Substitutions in a minibinder against a putative phage-associated protein

The target is a putative phage-associated protein from Bacillaceae, or possibly one domain of it.

Target sequence: MCAYKALDVADYIVQYCNTTGKKITHLQLQKILYFSEAKYLVNNSNLFDDTISKWRMGPVVERVYHEYKTFGSSNISYVPKRLTFKSDGTIALTSFDPDSIEEKDKKEIEKIVDEYIINSPFTLVQATHDHYPWKKDEALINAGTHGLSYDKSELKDFFKNNPSAFEVK

Starting binder sequence: MTDKEYYKLMLDKYEEFYGTSKSQKETDERYFDFLEPLSKKIHAEGNVALASAIVEFLLPLMHKIRQ

The predicted pose of the binder on its target:
Amino acid sequence: MCAYKALDVADYIVQYCNTTGKKITHLQLQKILYFSEAKYLVNNSNLFDDTISKWRMGPVVERVYHEYKTFGSSNISYVPKRLTFKSDGTIALTSFDPDSIEEKDKKEIEKIVDEYIINSPFTLVQATHDHYPWKKDEALINAGTHGLSYDKSELKDFFKNNPSAFEVK
Amino acid sequence: MTDKEYYKLMLDKYEEFYGTSKSQKETDERYFDFLEPLSKKIHAEGNVALASAIVEFLLPLMHKIRQ
Repeated sequence: MCAYKALDVADYIVQYCNTTGKKITHLQLQKILYFSEAKYLVNNSNLFDDTISKWRMGPVVERVYHEYKTFGSSNISYVPKRLTFKSDGTIALTSFDPDSIEEKDKKEIEKIVDEYIINSPFTLVQATHDHYPWKKDEALINAGTHGLSYDKSELKDFFKNNPSAFEVK
Repeated sequence: MTDKEYYKLMLDKYEEFYGTSKSQKETDERYFDFLEPLSKKIHAEGNVALASAIVEFLLPLMHKIRQ
């Protein structure tokens, strides 16, 4: 199975929210990426190949963090254009191409976004803190240990054995 | 406590940490450690909006700390 780059999924989520009038913050984006990957994992698939890091604020995909940090705590109002190096050595400013996401996955991502975007940012973070894969490492995370990331096999097993963890209260 | 009173408390604490820490990194770490439990207290009081605003701020703050 072919997984996406998490940044392409993130860009699609932002574009979907922007074009449908849904407000989304960077924190919500990160949590939605986490729940999206978990939903694909329990169906024996991967949405993206990036690792998910364990931060004090819960799961974070670091490449996505670096690209969206410019919005700080504000609503994300656009998908950033990015400088890329072409094969001839020149630099181009490129825009996100939504066709990089297949139609079946667009529909699934949109469904997942709609499920989670209605939750407060506090509730999303708290839910991830209550998940055993994060909670078992809480002391190390709070002590500032670098390099902690989710094991996707463990994440899959956790959500398969605890499907109520998909429900955010 | 009102939102205005919480904002003053948060600003006063930042000033205190900035003035008494040996580095910007230490200031940010102390501020994170102050804000995180404050967000839980505010949420428990029923002020979901303010609690969420603080939590949203903690993400970029954690990035500064990790650099």

The structures and changes in binding described here all come from computer modelling, and none has been measured.

Trial 1. L58I makes the starting design a poorer predicted binder. In the parent sequence, L58 sits on the binder's third helix and rests against M57 in a target loop. Isoleucine is just as hydrophobic, but it branches closer to the backbone, which may suit both the helix and this contact less well. That is only an inference, because the model cannot place the variant on the target with confidence.

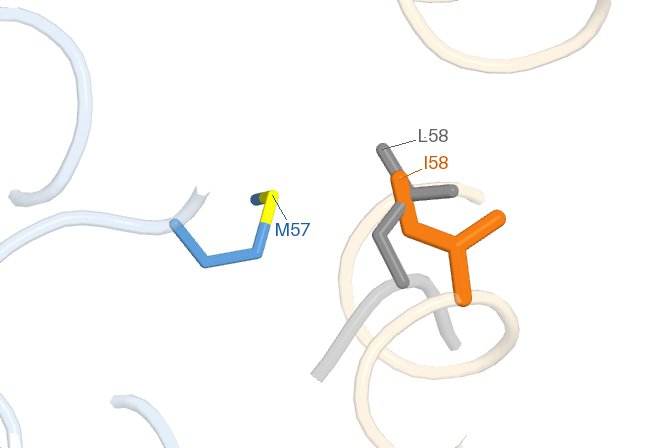
L58I overlaid on the parent pose beside target M57, with the old side chain in gray, the new one in orange and target residues in blue. These views use one predicted model apiece and draw its polar contacts as dashes; the text follows the consensus of the predictions, so the two can differ.

Trial 2. With D33Y, predicted binding is weaker. D33, on the binder's second helix, forms a salt bridge with target R56, as does the nearby binder residue E36. Tyrosine removes a negative charge and puts a bulky ring in its place. No reliable pose emerges, but losing the charge pair is a plausible cause.

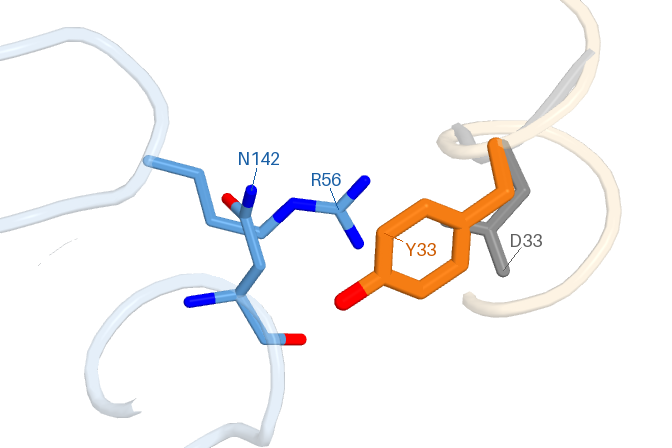
D33Y overlaid on the parent pose, with target R56 and N142.

Trial 3. R66Y is disfavored by the calculation. R66 lies near the end of the binder's third helix, against target W55 and H146. Arginine is long and flexible, and its charged tip can lie flat on an aromatic ring. A stiffer tyrosine may be unable to reproduce that fit, although the variant's placement is too uncertain to tell.

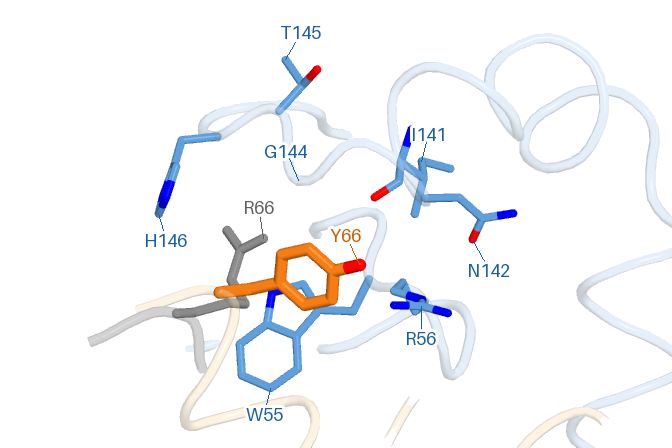
R66Y overlaid on the parent pose, among target W55, R56, I141, N142, G144, T145 and H146.

Trial 4. R66V, at the same binder position, is also inferior by the score and again yields no trustworthy pose. Valine probably lacks the reach to meet target W55 and H146. Since both a large ring and a small aliphatic group lose to arginine, its charge or flexibility may matter more than bulk alone.

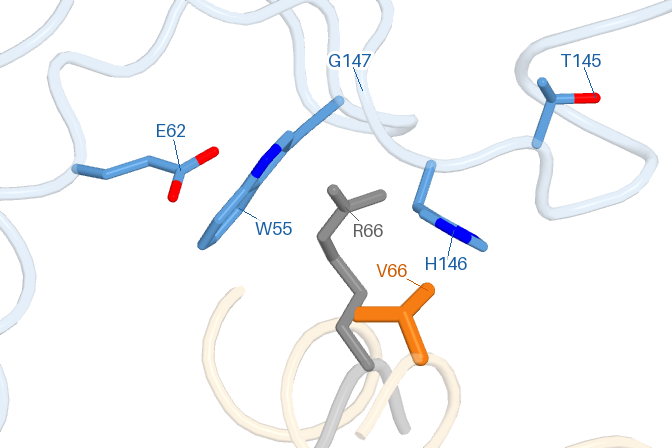
R66V with target W55, E62, T145, H146 and G147.

Trial 5. Predicted binding is weaker after V55N. On the binder's third helix, V55 nestles among target M57, F122 and V125, all hydrophobic. An asparagine amide would have to shed water there with few hydrogen-bonding partners to compensate. That is a likely explanation, though the modelled complex is too uncertain to confirm it.

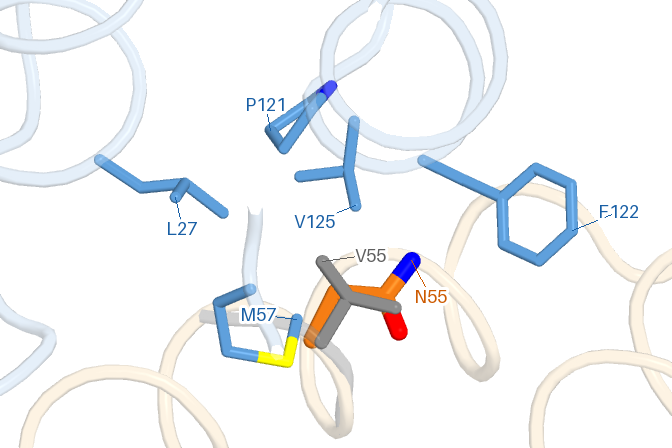
V55N overlaid on the parent pose, with target L27, M57, P121, F122 and V125.

Trial 6. The L59K variant is a poorer predicted binder. Binder L59, one helical turn beyond V55, touches target H26, L27, W55 and Y65. Lysine would bring a charge into this largely aromatic and aliphatic site, which is usually costly without an acidic partner. The model finds no convincing way to dock it.

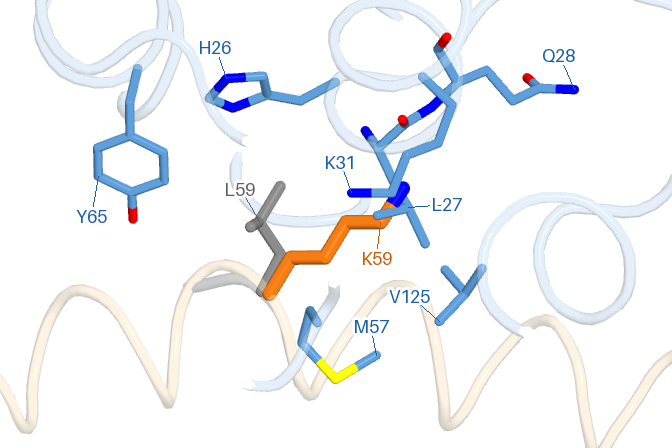
L59K overlaid on the parent pose, with target H26, L27, Q28, K31, M57, Y65 and V125.

Trial 7. H63Y is inferior to the parent sequence by the score. H63, another turn along the binder's third helix, contacts target W55, Y65 and K69 and hydrogen bonds to Y65. Tyrosine keeps an aromatic ring but is longer and places its polar group elsewhere. With no dependable pose for the variant, the contacts do not explain the result.

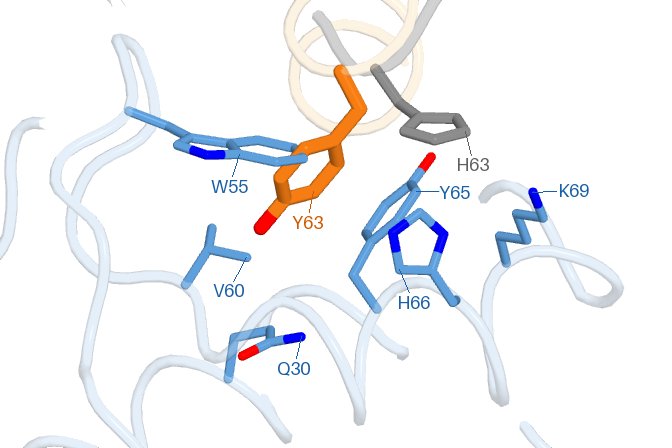
H63Y overlaid on the parent pose, with target Q30, W55, V60, Y65, H66 and K69.

Trial 8. The calculation disfavors E56N. From the third helix, binder E56 hydrogen bonds to target T25 and also lies against L27, S73 and P121. Asparagine is shorter and neutral, so it may fall short of T25 or make a less effective partner for it. The variant's position on the target is unresolved.

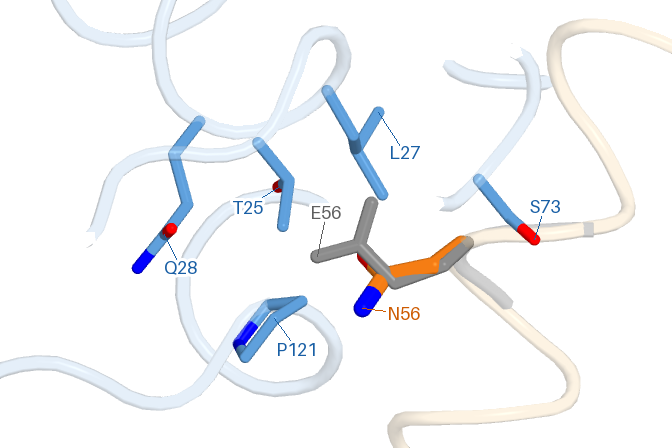
E56N overlaid on the parent pose, with target T25, L27, Q28, S73 and P121.

Trial 9. H43E gives weaker predicted binding and no well-defined pose. H43, on the binder's second helix, leans against the ring of target F122. Replacing a flat ring with a carboxylate presumably offers that hydrophobic surface a less suitable neighbor. The starting design is still the parent sequence.

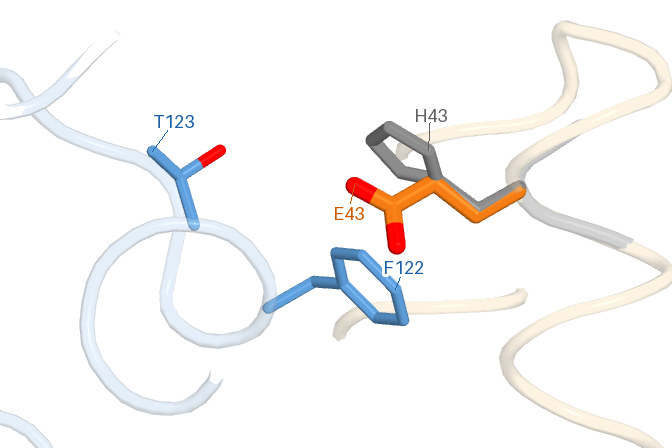
H43E overlaid on the parent pose, with target F122 and T123.

Trial 10. S52D produces a far better predicted binder. Early in the binder's third helix, S52 only touches target P121. D52 keeps that contact, adds one with S120, and hydrogen bonds to both S120 and the backbone of F122. These target residues mark the start of a helix, where exposed backbone NH groups make good partners for a carboxylate. Such an anchor would explain the gain, which comes despite binder V55 losing contact with target M57 and binder E56 with target L27. S52D is carried into the parent sequence.

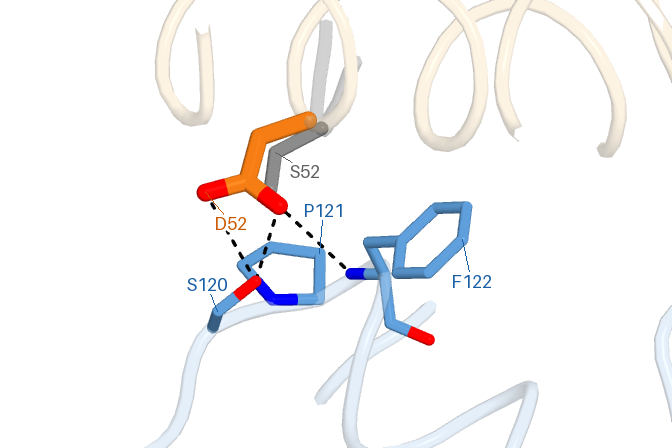
S52D with target S120, P121 and F122.

Trial 11. With L59F, predicted binding is stronger. Binder F59 retains leucine's contacts with target H26, L27 and Y65, gives up W55, and reaches Q30, M57 and V60. Its backbone also hydrogen bonds to Y65. Elsewhere, binder E56 regains target L27 and binder M62 meets target M57, while binder V55 loses target V125. The larger ring appears to fill this site more completely while keeping it nonpolar. The parent sequence now contains S52D and L59F.

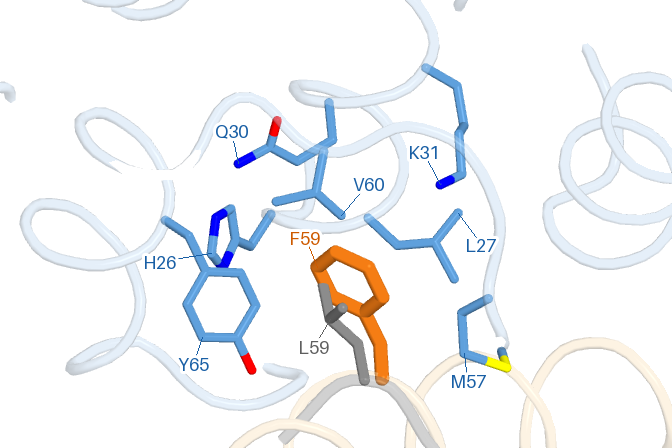
L59F among target H26, L27, Q30, K31, M57, V60 and Y65.

Trial 12. H43F leaves predicted binding essentially unchanged. Like histidine, phenylalanine at this binder position rests on target F122, and it also touches T123. Either ring seems adequate, and an additional contact does not necessarily bring an advantage. The parent sequence keeps H43.

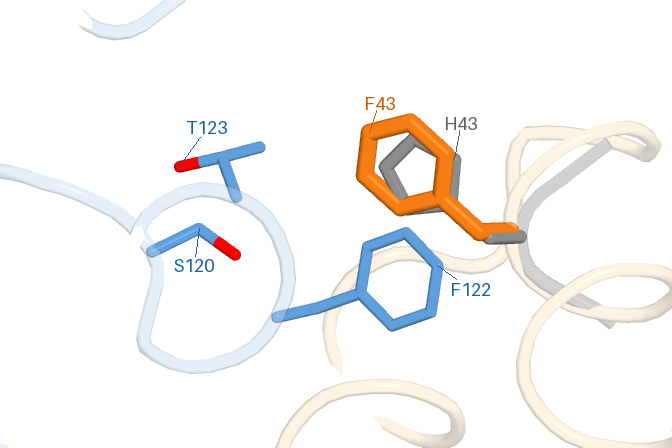
H43F with target S120, F122 and T123.

Trial 13. K40A is neither favored nor disfavored by the calculation. K40 lies on the binder's second helix against target F122, and alanine still makes that contact, while binder V55 picks up target L27. This suggests that the part of the side chain nearest the backbone is enough, with little contribution from lysine's charged end. The substitution is not carried forward.

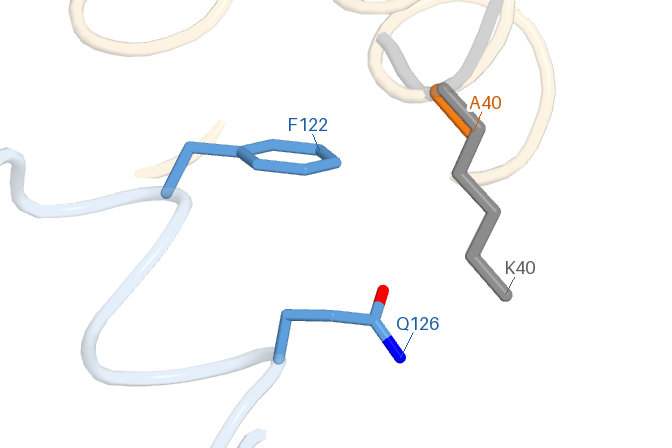
K40A with target F122 and Q126.

Trial 14. Predicted binding is much weaker with D52E, and the model loses confidence in the pose. Glutamate keeps the charge of binder D52 but adds a methylene group. That extra length probably moves the carboxylate out of position for the hydrogen bonds to target S120 and the F122 backbone. Taken with the serine result, it suggests that this site needs both an acid and the appropriate reach.

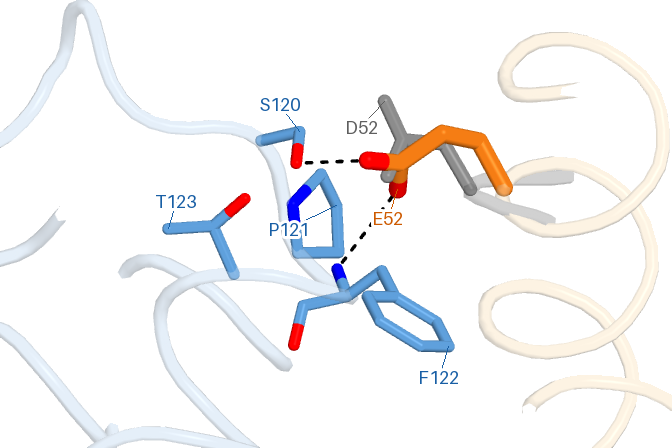
D52E with target S120, P121, F122 and T123.

Trial 15. A51L is far inferior by the score. In the parent sequence, binder A51 sits directly against target F122, next to the D52 anchor. Leucine might seem a natural partner for an aromatic ring, but there may be no room for it, and pushing the two proteins apart here could disturb the neighboring hydrogen bonds. Crowding remains an inference, since no credible pose is available.

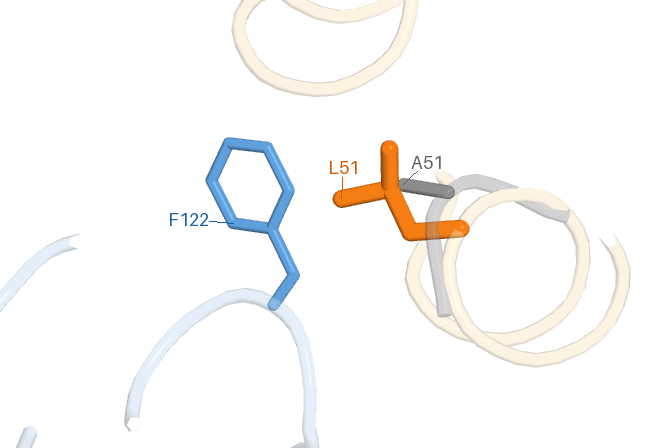
A51L overlaid on the parent pose, beside target F122.

Trial 16. The calculation strongly disfavors E56M. Binder M56 still touches target T25 and P121, and trades L27 for S73, but the hydrogen bond to T25 is gone. Binder S39 and A51 also lose target F122, and binder V55 loses target P121. New contacts from binder F59 to target W55 and binder R66 to target H146 evidently do not compensate. Methionine has the length without the polar tip, and asparagine had polarity without the length, so the site seems to call for glutamate's combination.

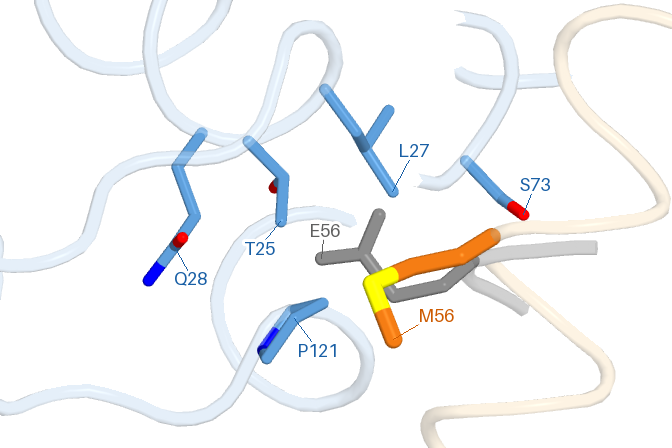
E56M with target T25, L27, Q28, S73 and P121.

Trial 17. F59T yields a much poorer predicted binder, with no secure placement on the target. Threonine is small, partly polar and less suited to a helix, so it probably leaves empty much of the space that binder F59 fills among target H26, L27, Q30, M57, V60 and Y65. The leucine, lysine and phenylalanine results likewise point to a need for nonpolar bulk.

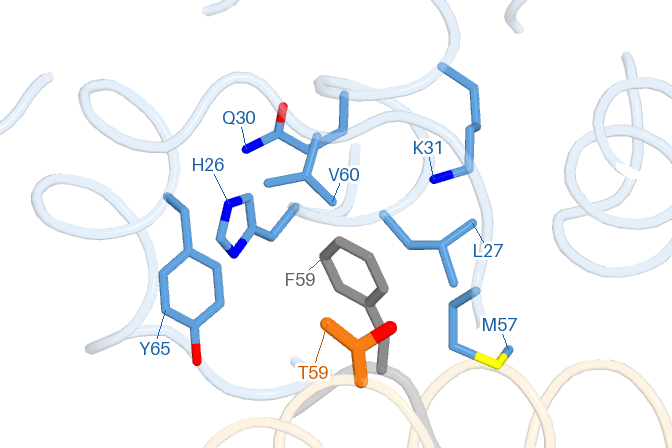
F59T among target H26, L27, Q30, K31, M57, V60 and Y65.

Trial 18. H63Y, now made alongside S52D and L59F, is favored by the calculation. In this parent sequence, binder H63 touches only target Y65 and K69 and no longer has its hydrogen bond to Y65. Y63 keeps both contacts, extends to W55 and H66, and hydrogen bonds to K69. The same substitution was disfavored in trial 7. Perhaps the earlier gains seat the helix so that the longer ring fits, or perhaps histidine now has less to lose. Either way, a loss on one background need not hold on another, and H63Y is kept.

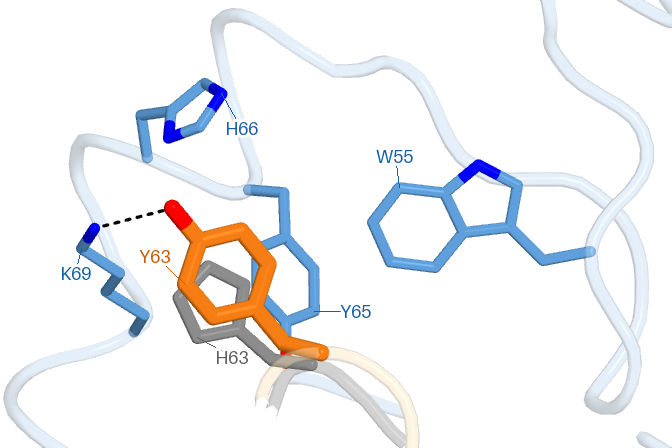
H63Y with target W55, Y65, H66 and K69.

The best design overall combines S52D, L59F and H63Y. It is a far better predicted binder than the starting design, and its interface is modelled with confidence.

Final binder sequence: MTDKEYYKLMLDKYEEFYGTSKSQKETDERYFDFLEPLSKKIHAEGNVALADAIVEFLFPLMYKIRQ

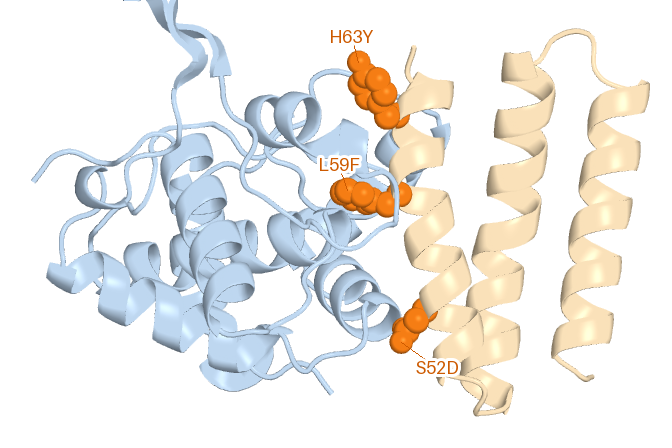
The final complex, with the target in pale blue, the binder in pale orange and the side chains that differ from the start as orange spheres.

For this target, the predictions favor a binder whose third helix carries most of the interface, pairing precise polar anchors with aromatic packing. They favor aspartate at binder position 52 for target S120 and the F122 backbone, and glutamate at 56 for target T25. Binder position 59 does best with a large nonpolar ring in the site around target L27, M57 and Y65. With those in place, tyrosine at 63 is preferred for reaching target W55, H66 and K69. Beside target F122, the calculation prefers a small residue at binder position 51 and a hydrophobic one at 55, while accepting lysine or alanine at 40 and histidine or phenylalanine at 43.

The predictions also favor keeping binder D33 for its salt bridge with target R56, L58 against target M57, and R66 against target W55, although these were varied only in the starting design. The changes they argue against are lengthening the acid at binder position 52, adding bulk at 51, removing the carboxylate at 56, and placing polar or charged side chains at 55 or 59 or an acid at 43.